The target is a putative restriction endonuclease domain-containing protein from Bacillota.

Target sequence: MTKDKPSKPDNRIKEQPVTYDDYARLPDDGIRYEINNGRLEAMTPGPNAVHQFVVQQIEHRMLQKCASDFIVISSPIDVILSETEVRQPDIVMIRRDRLSIITKRGIEGPPDLVVEVLSPFSAKRDRQQKLHAYAKYAIPEYWIVDVNNELLELYVLTKEQYTLQEVYFEDEPVVSKQIPCISFTMQEIIESIPELPNF

Starting minibinder sequence: GEEVDIEIEFPDEIDPKDVEEFKEQLKEMIRNARNAKVPNELKEVLYDAAEVSDYFAATVEEAVVLNEQLRALLIEAIKNRIEELQQ

Folding the sequences together gives this model.
């Protein structure tokens, strides 16, 4: 017999934005969440192995070429852009002269680069929302990696919104003004993925 | 007949219906890339390309051939338009 009205005193679905502190106080249910403009959103189930290979290969090349000037961190990690905007991008890079934004809670402030590797069937609306959110919080450069099309979209922040600066594919070296030490191609990333007989 | 003529030979192993559907999607994306007035309109083309690639990878055997055609033709159109819009 449920007397659920008293056990659910807060039904202010439309009134109160969720903050990081609100989320941090919830019981651990084993689900990872993001906070999108005050809305708590459960993350989809974990990405497939190919997604993880691509993240690993990009991160490896970042560490090889950029570790002296940048910290490289991959998901899971909370990027706390405000009390009501918390994301978990696949990879972030932070200049070593900005380590003060790395705290016990995660990354409290805009990274110098955010990278998202697309999962199959990513909702177009979610990608548009992430582009908007990262631009709003002044992340100067944002990469979207499309594994199936084997390309990397590079966005630069101009006047509070992203402009698509370039698309890299095949043996074109990725060039970044924010991360000038970057040196890899999409061909190298894709060719590093093993053949998976049951994939 | 839009202005996008695609003369590509596909392997016989792919169902002709899938080839024709792919060609129509590709023609539309190329037209949209060529007509983009600002770089941000190319974001919609890239979103559509990701969706098309995911769809064919999930539903068509040997979809790698279709994805190669998509990369060869669509990305060239996108890169050309980016260059034009930066002038």
């Amino acid at each position: 017999m449920t007397k659920d009205k008293p056990s659910k005193p807060d039904n202010r679905i439309k009134e109160q934005p969720v903050t990081y502190d609100d989320y941090a106080r919830l019981p651990d249910d084993g689900i990872r969440y993001e906070i999108n403009n005050g809305r708590l959103e459960a993350m989809t189930p974990g990405p497939n192995a190919v997604h993880q290979f691509v993240v690993q290969q990009i991160e490896h090349r970042m560490l090889q070429k950029c570790a002296s000037d940048f910290i490289v961190i991959s998901s899971p990690i909370d990027v706390i852009l405000s009390e009501t905007e918390v994301r978990q991008p696949d990879i972030v890079m932070i200049r070593r002269d900005r380590l003060s934004i790395i705290t016990k809670r995660g990354i409290e402030g805009p990274p110098d680069l955010v990278v998202e590797v697309l999962s199959p069937f990513s909702a177009k609306r979610d990608r548009q929302q992430k582009l908007h959110a990262y631009a709003k919080y002044a992340i100067p450069e944002y990469w979207i990696v499309d594994v199936n099309n084997e390309l990397l979209e590079l966005y630069v922040l101009t006047k509070e919104q992203y402009t698509l600066q370039e698309v890299y594919f095949e043996d074109e070296p990725v060039v970044s003004k924010q991360i000038p030490c970057i040196s890899f191609t999409m061909q190298e990333i894709i060719e590093s993925i093993p053949e998976l007989p049951n994939f | 007949g839009e202005e996008v003529d695609i003369e590509i030979e596909f392997p016989d192993e792919i169902d002709p219906k899938d080839v024709e559907e792919f060609k129509e999607q590709l023609k539309e994306m190329i037209r949209n890339a060529r007509n983009a007035k600002v770089p941000n309109e190319l974001k919609e083309v890239l979103y559509d390309a990701a969706e098309v690639s995911d769809y064919f990878a999930a539903t068509v055997e040997e979809a790698v051939v279709l994805n190669e055609q998509l990369r060869a033709l669509l990305i060239e159109a996108i890169k050309n338009r980016i260059e034009e819009l930066q002038q």

All structures and binding effects described here are computed, and none is measured.

## Mutant 1

Built from the starting design, the variant with Pro39 to Lys, Asp54 to Asn and Arg71 to Lys is predicted to be a far weaker binder. Originally, Pro39 rests on target Thr163, Asp54 hydrogen-bonds to target Asn148 and the Phe121 backbone, and Arg71 pairs with target Glu150. Even conservative replacements may upset such polar contacts, but the mutant has no reliable pose to confirm this.

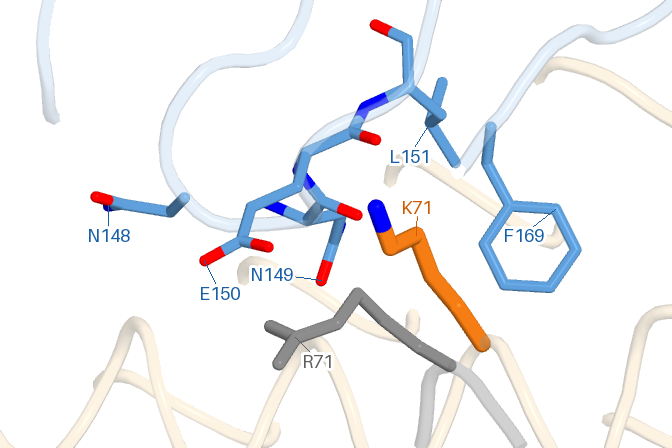
Arg71 to Lys on the baseline pose, with the old side chain gray, the new one orange, and target residues including Asn149 and Glu150 blue. Here and below, any dashes link polar atoms that lie close in one sampled model; some don't hold up in repeat predictions, and the text doesn't count them.

## Mutant 2

The mutant combining Asn40 to Ala, Asp48 to Tyr, Tyr55 to Arg and Ile75 to Leu is modelled to bind far worse. Its placement is uncertain, but alanine cannot reproduce Asn40's hydrogen bond to the target Tyr162 backbone, nor tyrosine Asp48's salt bridge with target Lys124.

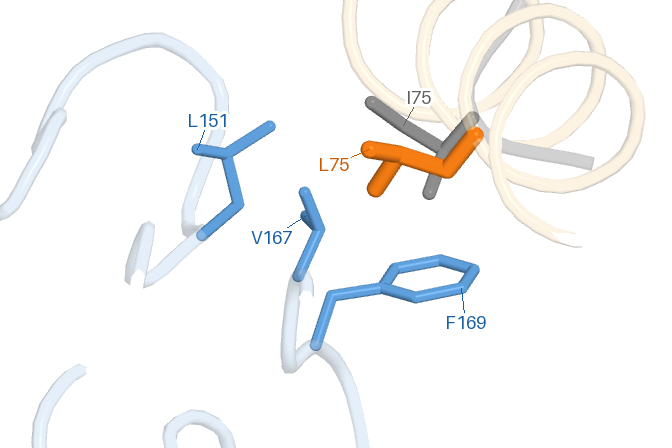
Ile75 to Leu on the baseline pose, near target Leu151 and Phe169.

## Mutant 3

If Tyr47 to Ser, Asp54 to Gln, Ile75 to Trp and Ile82 to Met are introduced, binding is expected to suffer greatly. No dependable complex emerges. Serine is probably too small to replace Tyr47 against target Lys124, Arg127, Gln128 and Leu131, while tryptophan may crowd target Leu151 and Phe169.

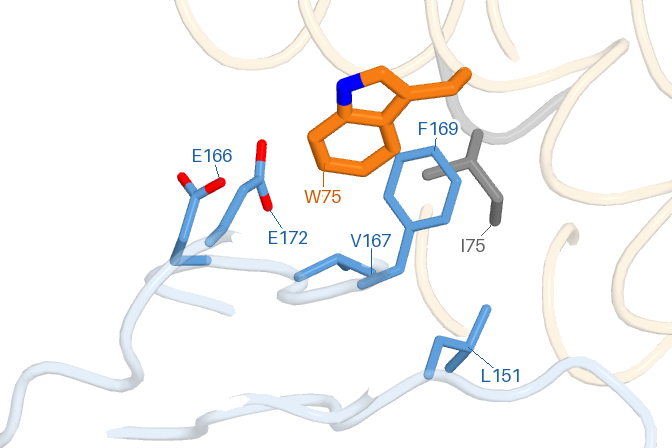
Ile75 to Trp on the baseline pose, near target Leu151, Val167 and Phe169.

## Mutant 4

Per the model, Lys43 to Trp with Asp54 to Tyr sharply lowers affinity. The pose is unresolved. Bulky rings may fit poorly where Lys43 meets target Tyr155 and where the compact Asp54 bonds to the target Phe121 backbone.

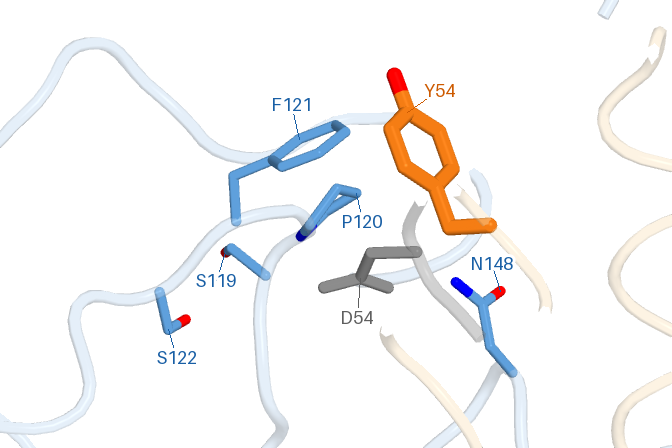
Asp54 to Tyr on the baseline pose, near target Pro120, Phe121 and Asn148.

## Mutant 5

Checked in silico, Lys43 to Ala, Tyr47 to Phe and Ile82 to Leu look like a large upgrade. Ala43 still touches target Tyr155, and Leu82 retains target Leu164 and Glu166. Phe47 trades target Leu131 for Ile144 and bonds through its backbone to target Arg127. Binder Glu51 gains a salt bridge with that arginine and a hydrogen bond to the target Lys124 backbone. Removing a lysine near this basic patch may help, although no mutation is isolated. This mutant becomes the baseline.

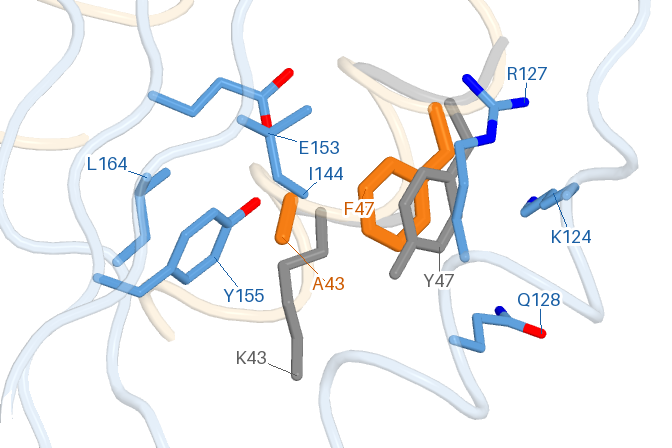
Tyr47 to Phe and Lys43 to Ala, with target Arg127, Ile144 and Tyr155.

## Mutant 6

Built from the new baseline, the variant with Leu46 to Tyr, Ser53 to His and Ile75 to Leu is a far weaker predicted binder. Tyr46 gains a hydrogen bond to target Glu153, but His53 loses serine's bond to target Asn149, and Leu75 leaves target Leu151. The binder shifts, perhaps to accommodate the larger rings, and Phe47 loses its bond to target Arg127.

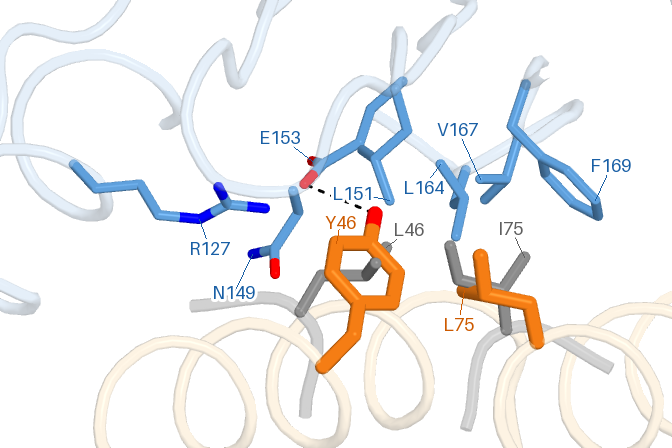
Leu46 to Tyr and Ile75 to Leu, with target Leu151, Glu153 and Phe169.

## Mutant 7

With Glu44 to Met, Leu46 to Phe and Phe47 to Leu, the design is computed to bind much worse. Met44 gives up the salt bridge with target Lys124, Phe46 exchanges target Leu164 for Val167, and Leu47 no longer reaches target Gln128 or Ile144. Binder Glu51's bonds also disappear, suggesting a looser fit against the target's basic helix.

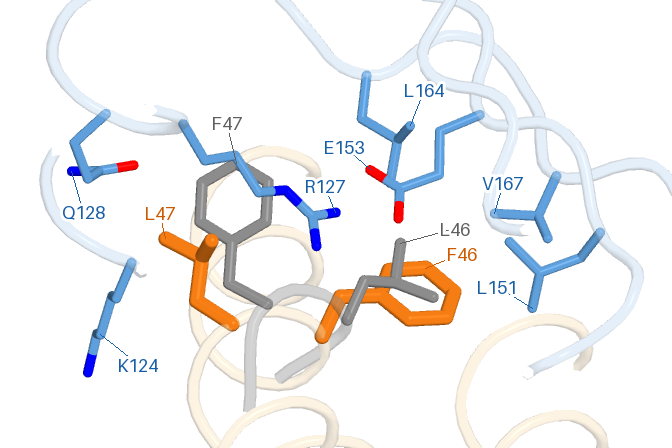
Phe47 to Leu and Leu46 to Phe, with target Lys124, Arg127 and Leu151.

## Mutant 8

Introducing Glu44 to Gln and Leu82 to Asp is expected to impair binding severely. No trustworthy pose results. Glutamine lacks the charge that pairs with target Lys124, and aspartate may be repelled by target Glu166, which Leu82 lies against.

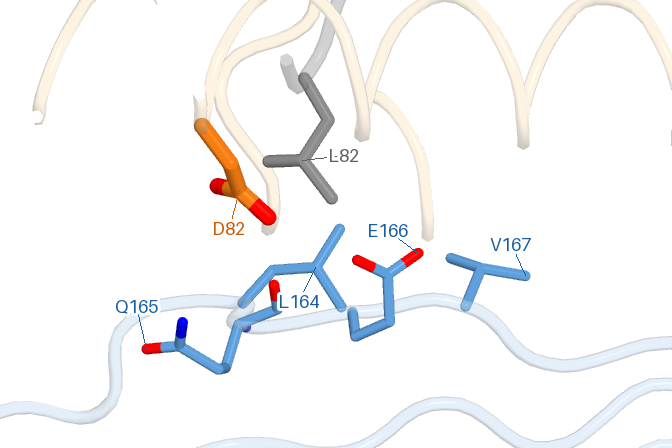
Leu82 to Asp on the baseline pose, near target Leu164 and Glu166.

## Mutant 9

According to the model, Asn67 to Ile with Ile75 to Gly raises affinity. Position 67, previously without a stable contact, now grazes target Asn148 and Asn149. Gly75 gives up packing against target Leu151 and only brushes Phe169. These contacts do not explain the gain. Both mutations join the baseline.

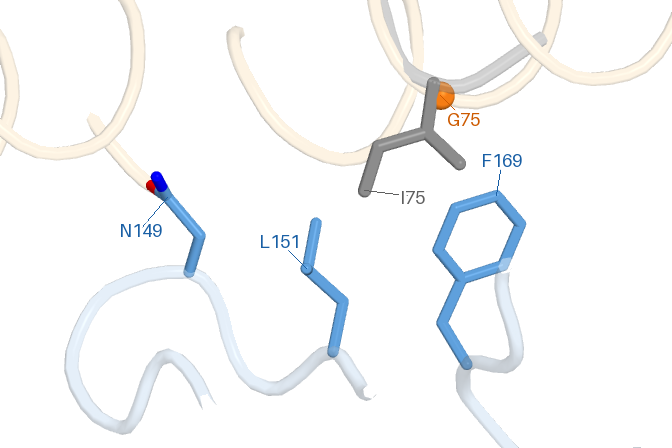
Ile75 to Gly, with target Asn149, Leu151 and Phe169.

## Mutant 10

In silico, Glu44 to Leu, Ala50 to Phe, Glu51 to Ile and Ala58 to Ser look like a major downgrade. The binder cannot be placed reliably. The two glutamates' salt bridges with target Lys124 and Arg127 are no longer possible, and phenylalanine may overfill Ala50's space beside target Leu118 and Asp146.

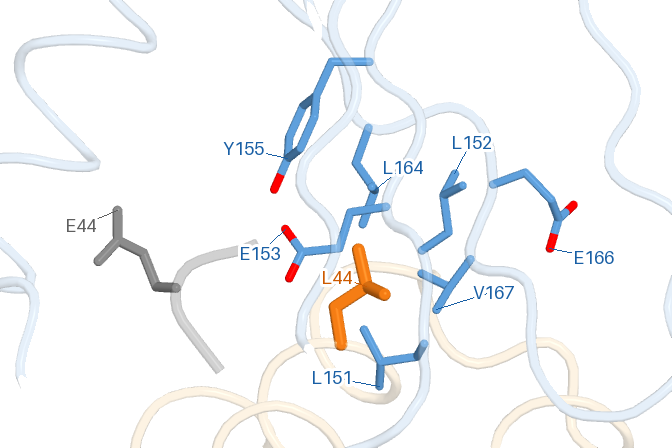
Glu44 to Leu on the baseline pose, with target Glu153, Tyr155 and Leu164.

## Mutant 11

The variant carrying Ala43 to Met, Asp48 to Leu, Arg71 to Phe and Lys79 to Met is predicted to be much weaker. It adopts a different pose, with Met43 against target Leu164 and the other new residues disengaged. Losing salt bridges to target Lys124, Glu150, Glu166 and Glu172 together is a plausible cause.

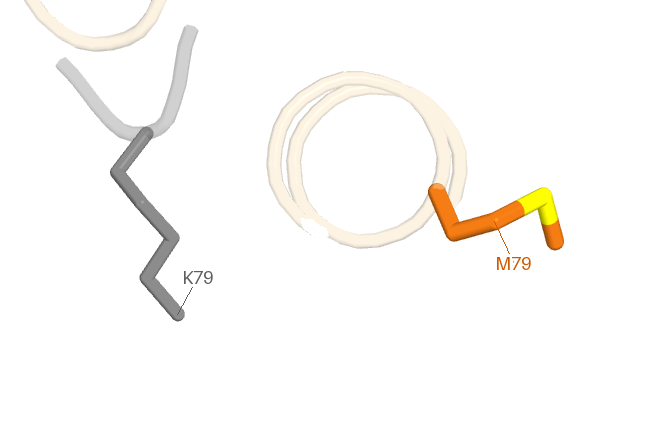
Lys79 to Met, with the old binder laid onto the new pose and no target residue close enough to draw.

## Mutant 12

With Asn40 to Gln, Asp48 to Val, Lys79 to Phe and Leu82 to Val, modelled binding is far worse. The pose shifts and all four positions lose steady contact, including Asn40's bonds to the target backbone at Tyr162 and Leu164. A new salt bridge from binder Lys23 to target Glu150 apparently cannot compensate.

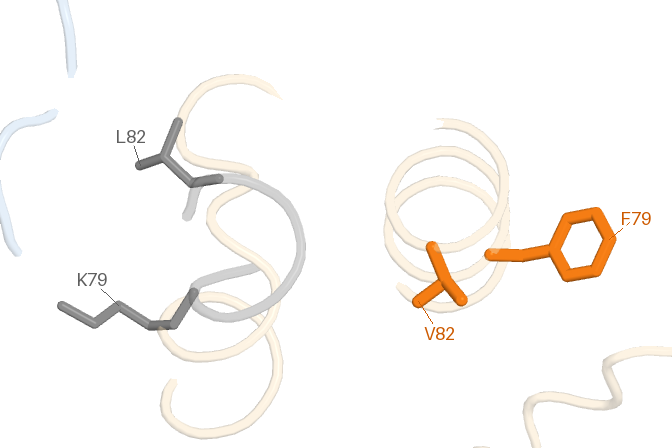
Lys79 to Phe and Leu82 to Val, with the old binder laid onto the new pose and no target residue in range.

## Mutant 13

If Asn35 to Asp, Ala58 to Gly and Val60 to Pro are introduced, a large loss of binding is expected. Only Ala58 has a steady partner, target Phe121, and glycine loses it. Glycine and proline may also distort the end of the binder's second helix and the adjoining loop. The binder shifts, bringing its Glu24 near the like-charged target Glu170.

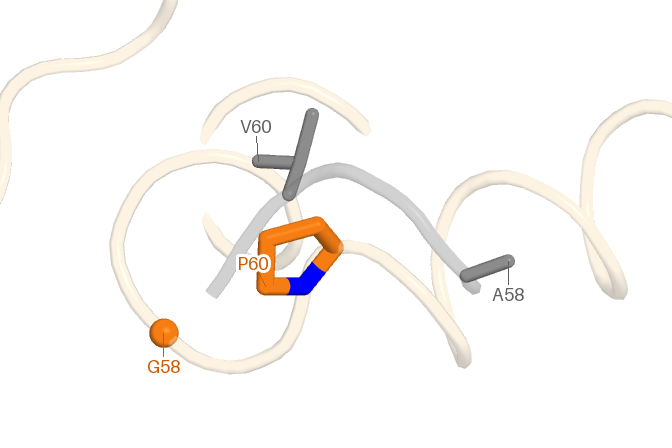
Ala58 to Gly and Val60 to Pro, with the old binder laid onto the new pose and no target residue nearby.

## Mutant 14

Per the model, Asn40 to Arg with Ala49 to Gln greatly reduces affinity. The geometry is uncertain, but longer side chains may prevent the close approach that lets Asn40 bond to the target backbone and Ala49's backbone bond to target Asn149.

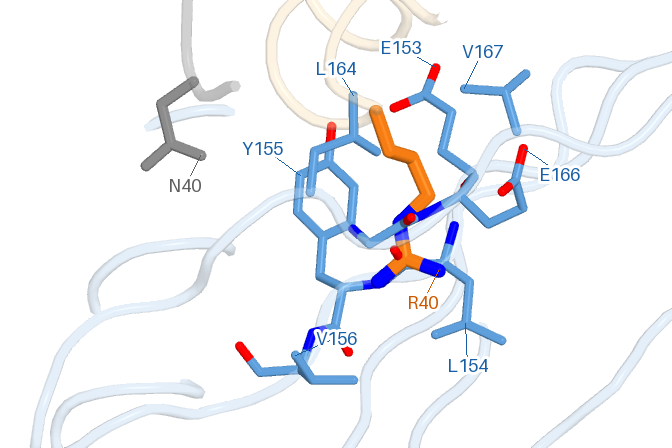
Asn40 to Arg on the baseline pose, with target Tyr155, Leu164 and Gln165.

## Mutant 15

Checked computationally, Phe10 to Ala, Ala43 to Gly, Phe47 to Tyr and Ala57 to Leu look like an upgrade. Gly43 trades packing against target Tyr155 for a backbone hydrogen bond to target Arg127. The restored Tyr47 bonds to the target backbone at Ser122 and Lys124, Leu57 settles against target Asn148, and position 10 stays outside the interface. Binder Ile78 also gains contact with target Val167. Together these appear to outweigh losses that include Asp48's salt bridge with target Lys124. All four mutations enter the baseline.

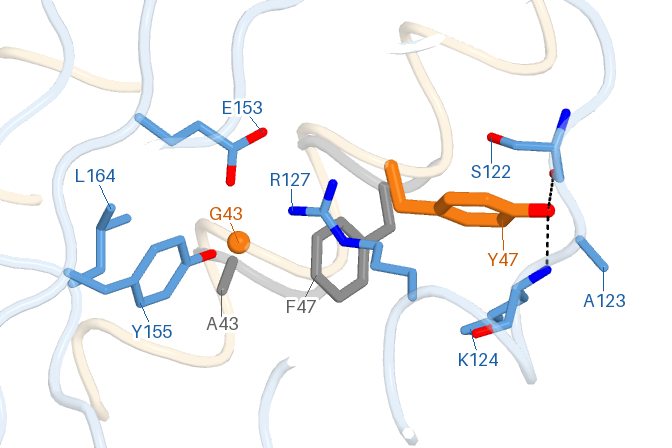
Phe47 to Tyr and Ala43 to Gly, with target Ser122, Lys124, Arg127 and Tyr155.

## Mutant 16

Built from this baseline, the variant with Ala49 to Gln and Tyr55 to Ile is predicted to bind far more weakly. It yields no credible pose. Tyr55 only skims target Phe121, whereas Ala49's backbone bonds to target Asn149. Crowding by glutamine would also fit mutant 14, though neither tests it alone.

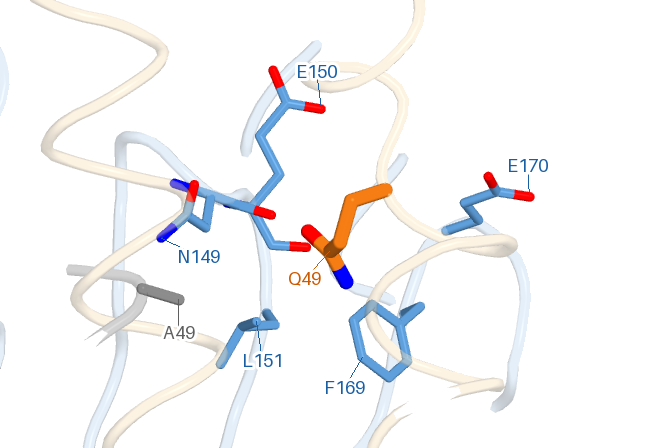
Ala49 to Gln on the baseline pose, near target Asn149, Glu150 and Leu151.

## Mutant 17

The mutant with Asp48 to Pro, Ile78 to Val and Lys79 to Asn is computed to bind far worse. Its position is unresolved. Asp48 now lacks a steady partner, but proline may disrupt its helix. Valine shortens the reach to target Val167, and asparagine cannot keep Lys79's salt bridges with target Glu166 and Glu172.

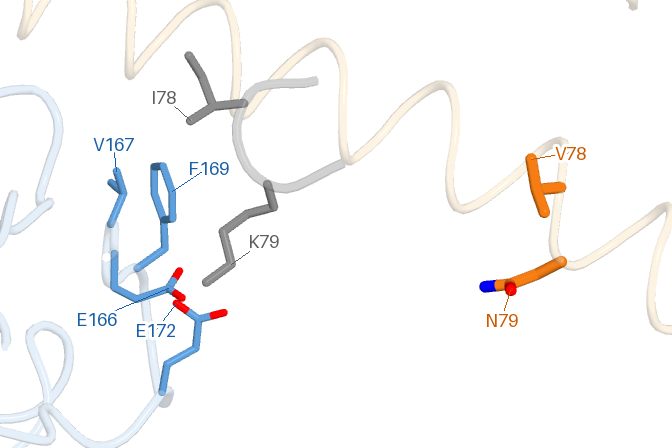
Lys79 to Asn and Ile78 to Val on the baseline pose, near target Glu166, Val167 and Glu172.

## What the predictions favor

The best design is mutant 15, which builds on mutants 5 and 9 and is predicted to bind far better than the start, through a confidently modelled interface.

Final sequence: GEEVDIEIEAPDEIDPKDVEEFKEQLKEMIRNARNAKVPNELGEVLYDAAEVSDYFLATVEEAVVLIEQLRALLGEAIKNRLEELQQ

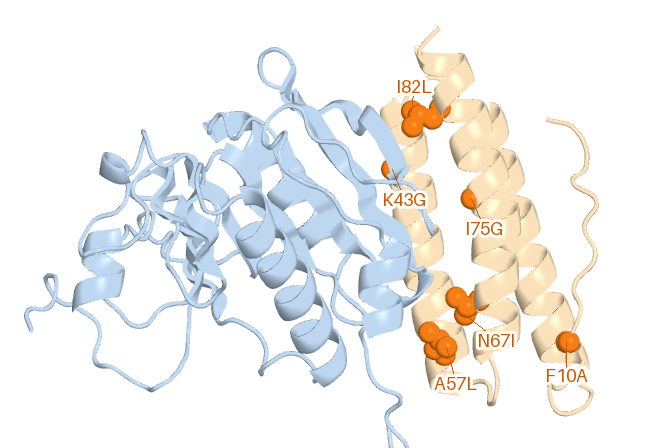
The final complex, with the target pale blue, the binder pale orange and side chains that differ from the start as orange spheres.

The binder's second and third helices carry the interface. Because mutations always come in groups, individual preferences are inferences. On the second helix, the predictions favor a small residue at 43, an aromatic ring at 47 against target Lys124 and Arg127, and leucine at 46 and 57. Short polar side chains at 40, 53 and 54 supply hydrogen bonds to the target's backbone, Asn148 and Asn149, while alanine suits 49, 50 and 58.

On the third helix, they favor Arg71 and Lys79 opposite target Glu150, Glu166 and Glu172, with aliphatic residues at 78 and 82. Position 75 needs no bulk, at least alongside Ile67.

The predictions disfavor large side chains at the close-fitting positions, removal of the third helix's salt bridges, an acid beside target Glu166, and proline within or just after the second helix.